# Side-chain changes in a minibinder against an archaeal HTH iclR-type domain-containing protein

Target sequence: MQKKWGTFCEIFGATPRNRALEFFLEMRGLDYTIGDIAKETGMNRATTYNTMEELIREEFIKPTRKVSGGQLYTLNLEKKEVKKLVEVFNKVLNKIVKNYK

Starting minibinder sequence: MTLLEQVYRLIEILESSDSPYFRMQGKILRKLAEAYVKIVEGKGGGEESEEERSLYMRLEKRSKALSRILDEVKNQ

This is the structural model for those sequences.
């Protein structure tokens, strides 16, 4: 299986939680159904559901809108800890890009 | 410019990058684009399926996110 995670997961571990957080950090401002999150991350549906349930309970992820395909979810950019994660993600990403200029 | 045209332009930029991260993202985007094209061509026309709509939406969203990331890196 081709690796589907980047440097955030390489640093902090490629756990289901961190794979989901990295995905939403990359896709911040966008929303997805749980089914599409499973497809995008490559995690099975049960793992994705359980991971999302945890992140929603912790308010790192929040619901946005409902469509015919179900409830959509997005990164909760209003939460302080999420803002810090965005800062960390950006710094990690900038270091990698600058090292390969 | 159509979404596919924009996506293939972005794929070329990403896959030609010196950054392994952007090259990986380009490969992911290309696989998604190829899946979308295969579904569309396999139908031979007709109504948009839910799978087709899902692939289009995922393609559009990922393309938008990667364009934002490229812009943010360039401005830093």
């Amino acid at each position: 299986m081709q690796k589907k995670w980047g440097t955030f997961c390489e640093i902090f571990g490629a756990t289901p939680r961190n794979r989901a957080l990295e995905f939403f950090l990359e896709m911040r401002g966008l929303d997805y159904t749980i089914g599409d999150i499973a497809k995008e991350t490559g995690m099975n549906r049960a793992t994705t559901y359980n991971t999302m349930e945890e992140l929603i309970r912790e308010e790192f992820i929040k619901p946005t809108r409902k469509v015919s395909g179900g409830q959509l979810y997005t990164l909760n950019l209003e939460k302080k800890e999420v803002k810090k994660l965005v800062e960390v993600f950006n710094k990690v990403l900038n270091k990698i890009v600058k090292n390969y200029k | 410019m159509t979404l596919l045209e924009q996506v293939y332009r972005l794929i070329e930029i990403l896959e030609s990058s010196d950054s392994p991260y952007f090259r990986m993202q380009g490969k992911i985007l290309r696989k998604l684009a190829e899946a979308y094209v295969k579904i569309v061509e396999g139908k031979g026309g007709g109504e948009e399926s839910e799978e087709e709509r899902s692939l289009y939406m995922r393609l559009e969203k990922r393309s938008k996110a990667l364009s934002r990331i490229l812009d943010e890196v360039k401005n830093q």

The target is an archaeal HTH iclR-type domain-containing protein, and the site is largely helical. It offers acidic residues (Glu26, Asp31, Asp36, Glu40), a basic Arg28, nonpolar side chains (Met27, Leu30, Leu93, Val97) and aromatic ones (Tyr32, Tyr100), along with its N-terminal loop. The 76-residue binder meets this surface with its second and third helices and adjoining loops.

All structures and outcomes here are computational predictions from a structural model, plausible but not verified by experiment. Each step alters the running best, initially the starting design, and is compared with it. Changes are carried forward only when they improve on it.

## 1. Tyr21Lys and Arg58Lys

With Tyr21Lys and Arg58Lys, the design is expected to be a much weaker binder. In the binder's second helix, Tyr21 lies against target Gly6 and Leu93 and hydrogen-bonds to Glu26. In the third, Arg58 forms a salt bridge with target Glu40. The variant cannot be placed reliably. Lysine lacks both tyrosine's ring and arginine's broad guanidinium group, and either loss could matter.

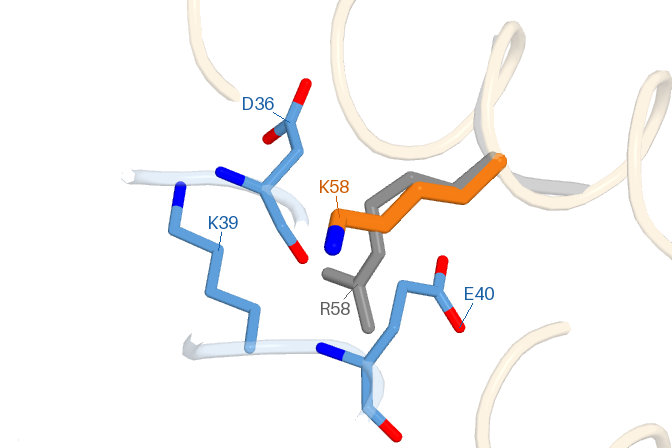
Arg58Lys near target Asp36, Lys39 and Glu40, with the variant laid onto the earlier pose, the old side chain gray, the new one orange and target residues blue. In every panel, a dashed line is a polar contact in that particular model; the description keeps to bonds found in a majority of the models.

## 2. Ser19Glu, Glu72Gln and Gln76Leu

Ser19Glu, Glu72Gln and Gln76Leu together give a far poorer predicted binder. The model finds no dependable arrangement for the complex. Glutamine cannot keep the salt bridge from binder Glu72 to target Arg28, and leucine cannot reproduce the side-chain hydrogen bonding of Gln76, which reaches target Asn94. Loop residue 19 also brings a charge near the target's nonpolar Ile96 and Val97.

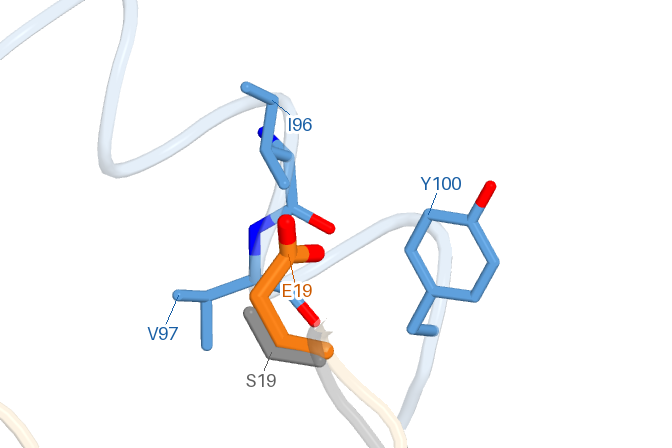
Ser19Glu beside target Ile96, Val97 and Tyr100, overlaid on the earlier pose.

## 3. Arg68Tyr and Ile69Tyr

The variant carrying Arg68Tyr and Ile69Tyr is expected to be a much weaker binder. In the third helix, Arg68 hydrogen-bonds to the backbone of target Glu26 and rests against Arg28 despite their like charges, while Ile69 contacts Glu26. Adjacent aromatic rings may be too bulky here, but the variant's placement is too uncertain to tell.

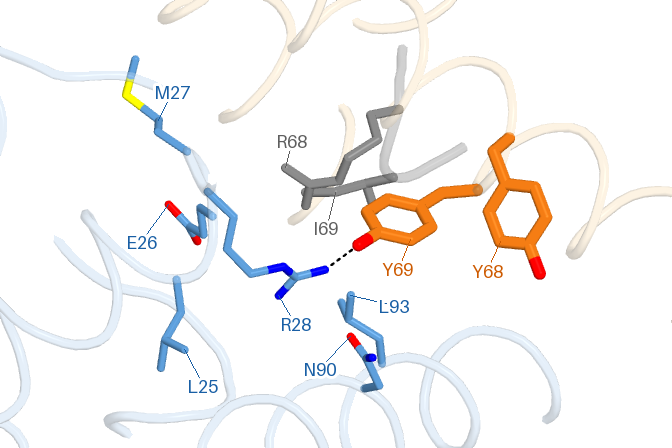
Arg68Tyr and Ile69Tyr with target Leu25, Glu26, Met27, Arg28, Asn90 and Leu93.

## 4. Met24Gln and Glu72Arg

Combining Met24Gln with Glu72Arg yields a much poorer predicted binder. Met24, in the second helix, rests on target Trp5, and glutamine is a polar replacement of similar length. Arginine at position 72 would set a positive charge opposite target Arg28, in place of a salt bridge. Repulsion is a plausible cause, although no reliable complex emerges to show it.

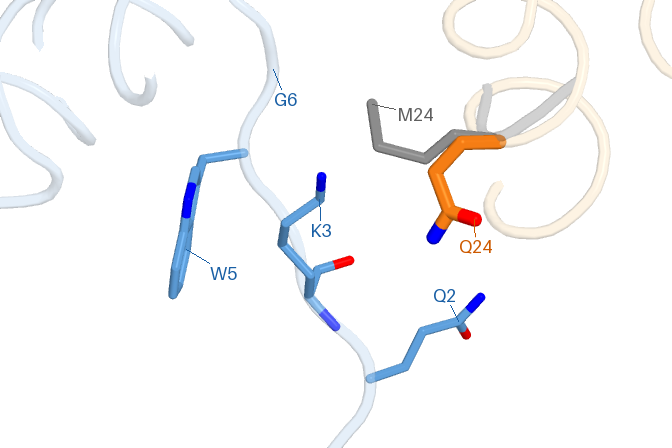
Met24Gln near target Gln2, Lys3, Trp5 and Gly6, overlaid on the earlier pose.

## 5. Ser19Glu, Arg62His and Glu72Asp

After Ser19Glu, Arg62His and Glu72Asp, the design is expected to be a far weaker binder. Arg62, in the third helix, lies on target Met27 and pairs with Glu40, whereas histidine is shorter and mostly neutral. Aspartate keeps the charge at position 72 but may fall short of target Arg28, and Glu19 again faces a largely nonpolar patch. The binder's position is unresolved, and the effects cannot be separated.

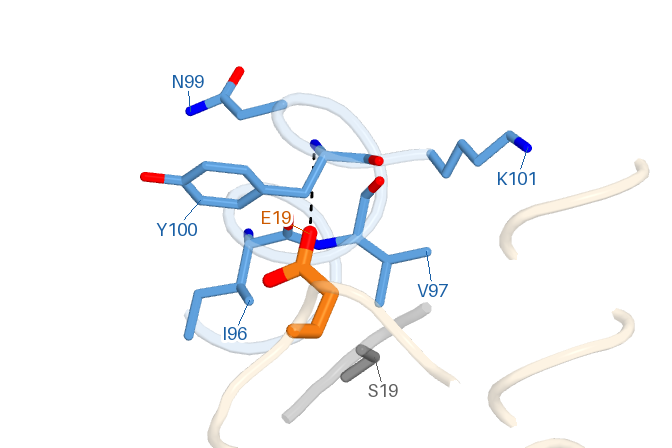
Ser19Glu with target Ile96, Val97, Asn99, Tyr100 and Lys101.

## 6. Arg62Lys and Glu72Gln

Arg62Lys with Glu72Gln makes a much poorer predicted binder. Both changes look conservative, yet the model cannot settle on a complex. Lysine preserves the charge facing target Glu40 but alters its hydrogen-bonding geometry, while glutamine preserves the shape facing Arg28 but removes the charge. These salt bridges may need both properties.

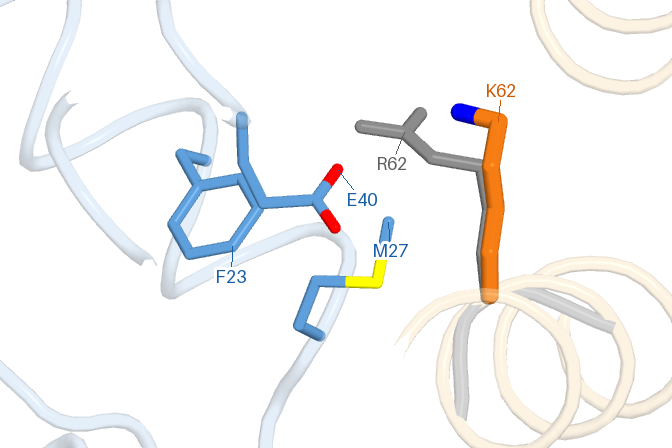
Arg62Lys near target Phe23, Met27 and Glu40, overlaid on the earlier pose.

## 7. Asp18Lys

With Asp18Lys, the design is expected to be a stronger binder, and it becomes the running best. This residue, in the loop before the second helix, contacts target Tyr100 both before and after, so the contacts do not explain the gain. Lysine's longer hydrocarbon chain may suit the aromatic ring better than a short carboxylate does.

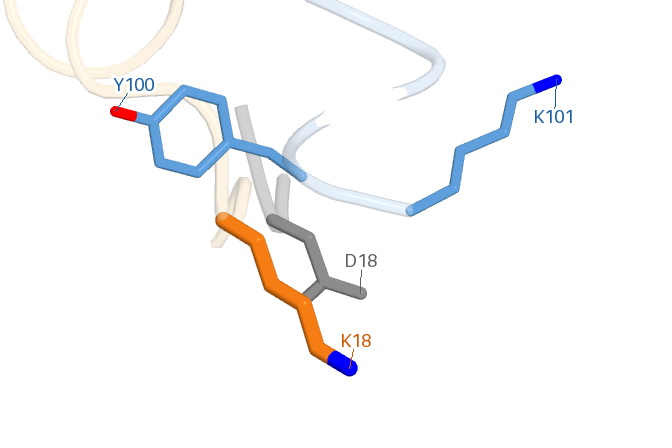
Asp18Lys beside target Tyr100 and Lys101.

## 8. Lys61Asp and Arg62His

Lys61Asp and Arg62His produce a far poorer predicted binder. Lys61, in the third helix, lies along target Leu30 and Tyr32 and engages Asp31 through a salt bridge and a backbone hydrogen bond. Aspartate might ease repulsion from target Arg65, but would face Asp31 with a like charge. Histidine probably weakens the neighbouring link to Glu40. No trustworthy placement is found.

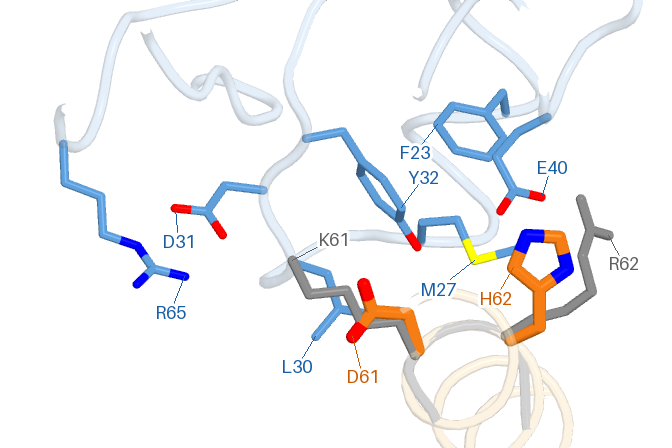
Lys61Asp and Arg62His near target Met27, Leu30, Asp31, Tyr32, Glu40 and Arg65, overlaid on the earlier pose.

## 9. Gln76Asn

Gln76Asn leaves the design about as good a predicted binder as before. In the running best, the binder's C-terminal glutamine only grazes target Lys101. The shorter asparagine sits against Asn94 and hydrogen-bonds to it. Such a bond at a mobile chain end may add little, and the change is not retained at this step.

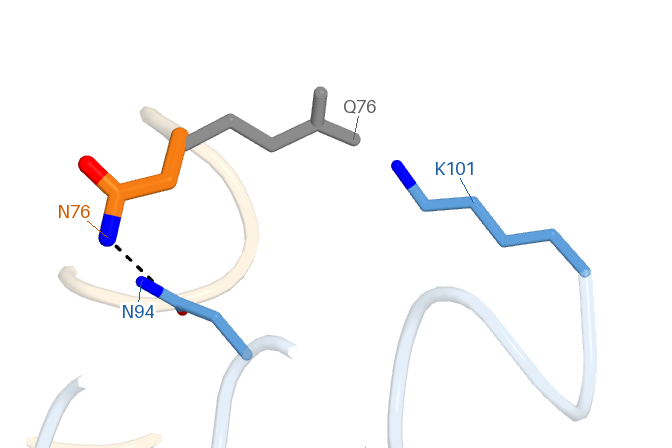
Gln76Asn with target Asn94 and Lys101.

## 10. Lys31Arg, Arg62Leu and Ala65Val

The design with Lys31Arg, Arg62Leu and Ala65Val is expected to be a much weaker binder. Lys31, in the second helix, hydrogen-bonds to target Gln2, as arginine could in principle. Leucine, however, cannot pair with target Glu40, and a branched valine may crowd target Met27 where Ala65 fits. These remain inferences, since the variant has no well-defined position on the target.

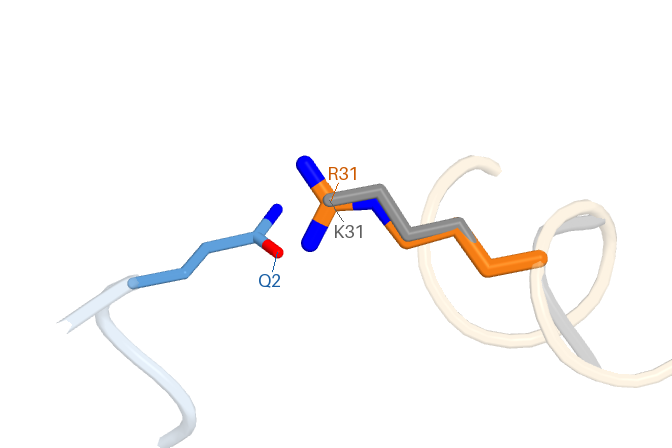
Lys31Arg beside target Gln2, overlaid on the earlier pose.

## 11. Gln25Lys and Gln76Asn

Gln25Lys and Gln76Asn give a better predicted binder, and both are carried forward. In the second helix, Lys25 replaces a hydrogen bond to target Glu26 with a salt bridge. Asn76 makes a backbone hydrogen bond with target Lys98, and binder Arg62 gains a bond to the backbone of Glu40. Because Gln76Asn alone made little difference, the new charge pair is the likelier source of the gain.

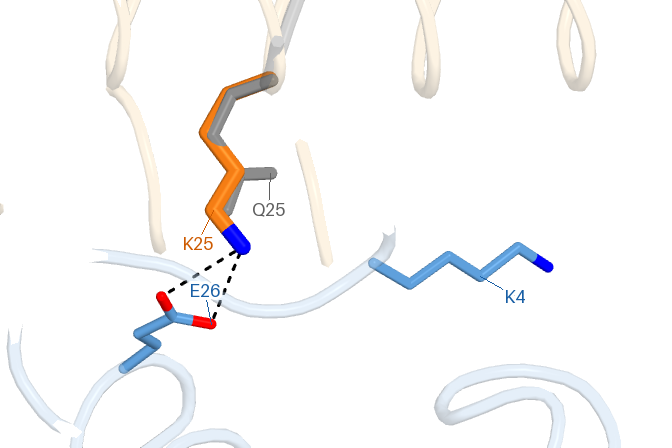
Gln25Lys with target Lys4 and Glu26.

## 12. Lys61Tyr and Arg62Met

A far poorer predicted binder results from Lys61Tyr and Arg62Met. The new side chains could still offer nonpolar surface to target Leu30, Tyr32 and Met27, but neither can form a salt bridge with Asp31 or Glu40. The model no longer locates the binder reliably, suggesting that packing alone is insufficient here.

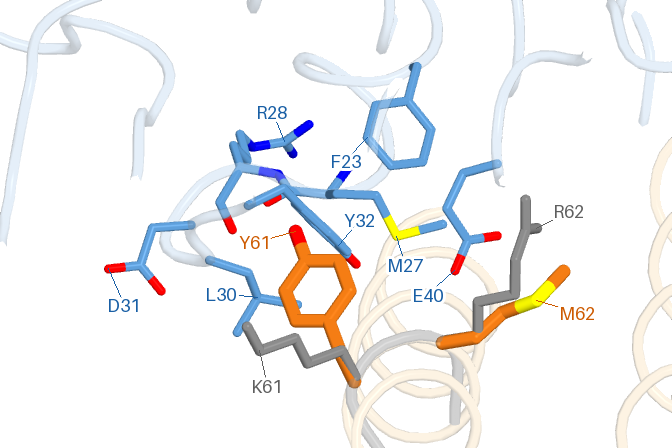
Lys61Tyr and Arg62Met near target Met27, Leu30, Asp31, Tyr32 and Glu40, overlaid on the earlier pose.

## 13. Phe22Trp, Glu72Tyr and Val73Ile

With Phe22Trp, Glu72Tyr and Val73Ile, the design is expected to be a much weaker binder. The pose shifts. In the second helix, Trp22 meets target Ile96 and Tyr100 instead of Val97. In the third, Ile73 touches Tyr100 as well as Val97, and Tyr72 lies on Leu93, with the Arg28 salt bridge gone. Binder Lys18 gains a hydrogen bond to the Lys101 backbone, but Tyr21 leaves target Leu93 and Met24 leaves Trp5. The added bulk appears to displace existing contacts.

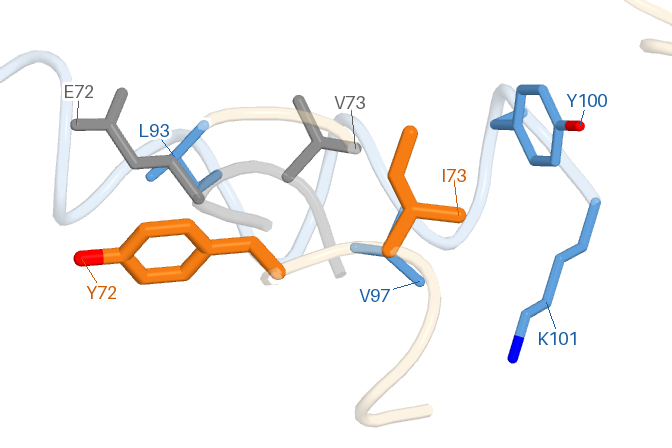
Val73Ile and Glu72Tyr with target Leu93, Val97, Tyr100 and Lys101, the old binder laid onto the new pose.

## 14. Tyr21Ala and Arg62Ala

Tyr21Ala with Arg62Ala is a much poorer predicted binder. Alanine removes the ring and hydroxyl that engage target Leu93 and Glu26, along with the long cationic chain spanning Met27 and Glu40. No credible complex remains. At least one of these side chains probably anchors the interface.

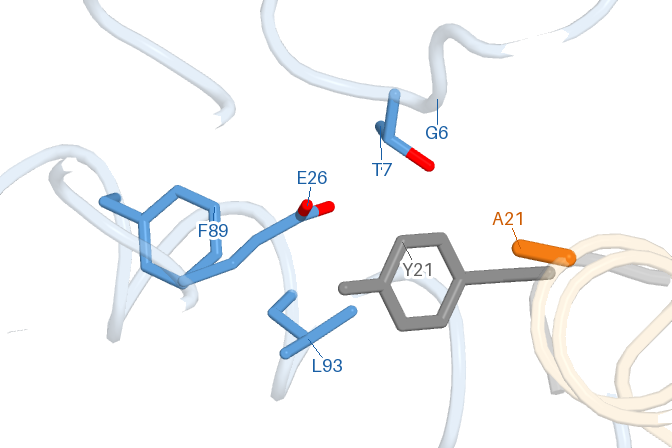
Tyr21Ala near target Gly6, Thr7, Glu26, Phe89 and Leu93, overlaid on the earlier pose.

## 15. Lys25Glu and Arg58Gln

Lys25Glu and Arg58Gln make a design that is expected to be a far weaker binder. Glutamate would oppose target Glu26 where lysine pairs with it, and neutral glutamine forfeits the salt bridge to Glu40. The binder's placement becomes uncertain, consistent with this acidic surface favouring positive partners.

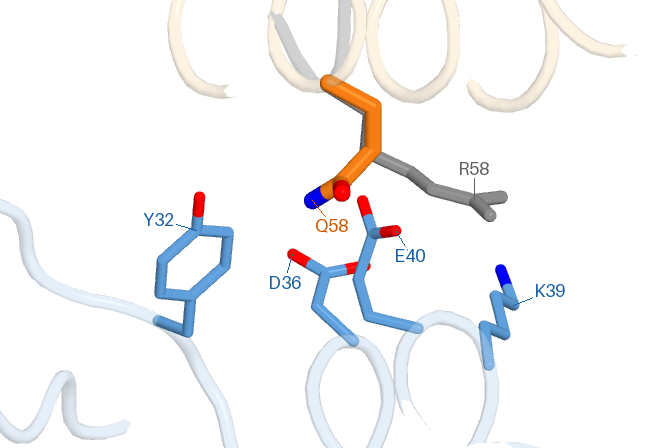
Arg58Gln near target Tyr32, Asp36, Lys39 and Glu40, overlaid on the earlier pose.

## 16. Ser19Val, Met24Gln and Lys31Glu

Ser19Val, Met24Gln and Lys31Glu yield a better predicted binder, and all three enter the running best. Val19 nestles against target Val97 and Tyr100, which serine only skims. Gln24 trades packing on target Trp5 for hydrogen bonds to the backbone of Lys3 and Trp5. Glu31 brushes target Met1 and Gln2, where Lys31 had no persistent contact by this stage. Binder Lys27 and Ile28 now touch Gln2, and Asn76 rests on Asn94.

No single change can be credited. Still, the tolerance of Gln24 here points to Glu72Arg as the likelier problem in step 4.

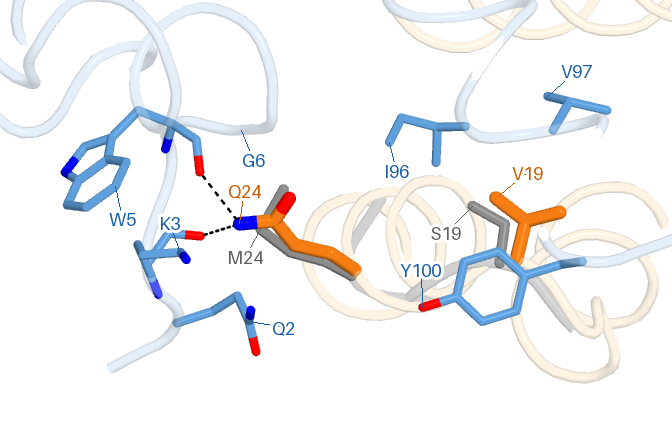
Met24Gln and Ser19Val with target Gln2, Lys3, Trp5, Gly6, Ile96, Val97 and Tyr100.

## 17. Lys25Leu, Glu31Asp and Ser54Pro

With Lys25Leu, Glu31Asp and Ser54Pro, the design is expected to be a weaker binder. Leu25 only grazes target Glu26, losing the salt bridge, and Asp31 remains peripheral. Pro54 loses serine's hydrogen bond to target Asp36 and may strain the third helix. Binder Ile28 leaves Gln2, and Arg62 loses its packing and backbone bond with Glu40. New contacts from binder Val19 and Tyr21 to Ile96, and from Tyr21 to Gly6, apparently fail to compensate.

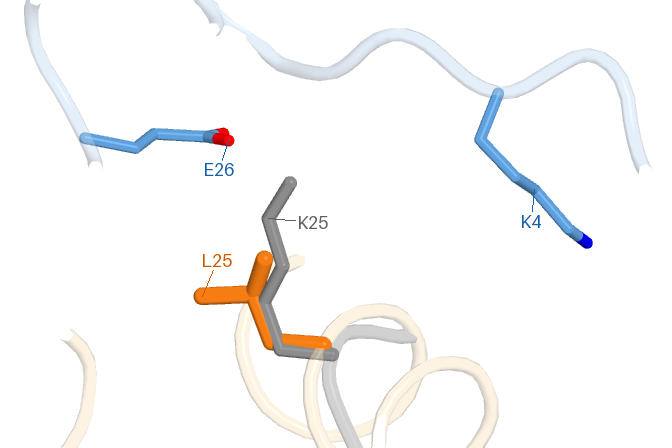
Lys25Leu with target Lys4 and Glu26.

## The final design and what the target favours

The best design overall comes from step 16 and carries Asp18Lys, Ser19Val, Met24Gln, Gln25Lys, Lys31Glu and Gln76Asn. It is a far better predicted binder than the starting design, and its interface is modelled with confidence.

Final sequence: MTLLEQVYRLIEILESSKVPYFRQKGKILRELAEAYVKIVEGKGGGEESEEERSLYMRLEKRSKALSRILDEVKNN

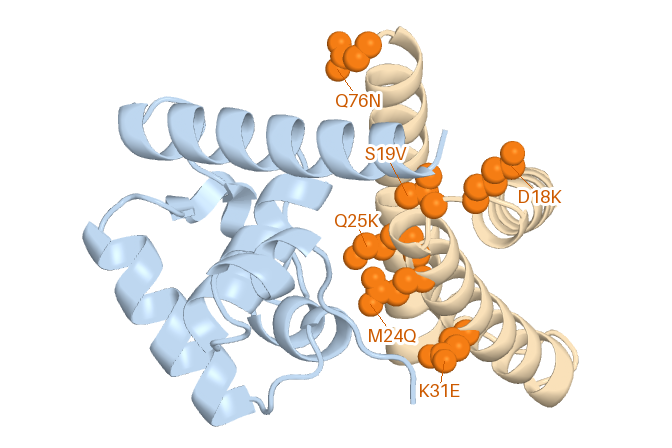
The whole final complex, with the target pale blue, the binder pale orange and side chains that differ from the start as orange spheres.

The predictions favour long, charged side chains matched to the target's charges: binder Lys25 for Glu26, Arg58 and Arg62 for Glu40, Lys61 for Asp31, and Glu72 for Arg28. Every variant altering position 62 or 72 is a much poorer predicted binder, although neither position is changed alone.

Around these pairs, the predictions favour nonpolar contacts of modest size, with binder Val19 and Val73 on target Val97, Pro20 on Tyr100, Ala65 on Met27 and Ile69 against Glu26. Binder Tyr21 supplies a ring for Leu93 and a hydroxyl for Glu26. Hydrogen-bonding side chains suit the remaining sites, with Gln24 facing the target's N-terminal backbone, Ser54 facing Asp36 and Arg68 facing the Glu26 backbone. Lysine is preferred to aspartate at position 18, while glutamine and asparagine serve about equally at position 76.

Since most changes come in groups, the cautions are tentative. The predictions argue against neutralising, reversing or shortening the salt-bridge partners, removing the Tyr21 ring, placing glutamate at position 19 or proline at 54, and adding aromatic bulk at positions 22, 68, 69 and 72.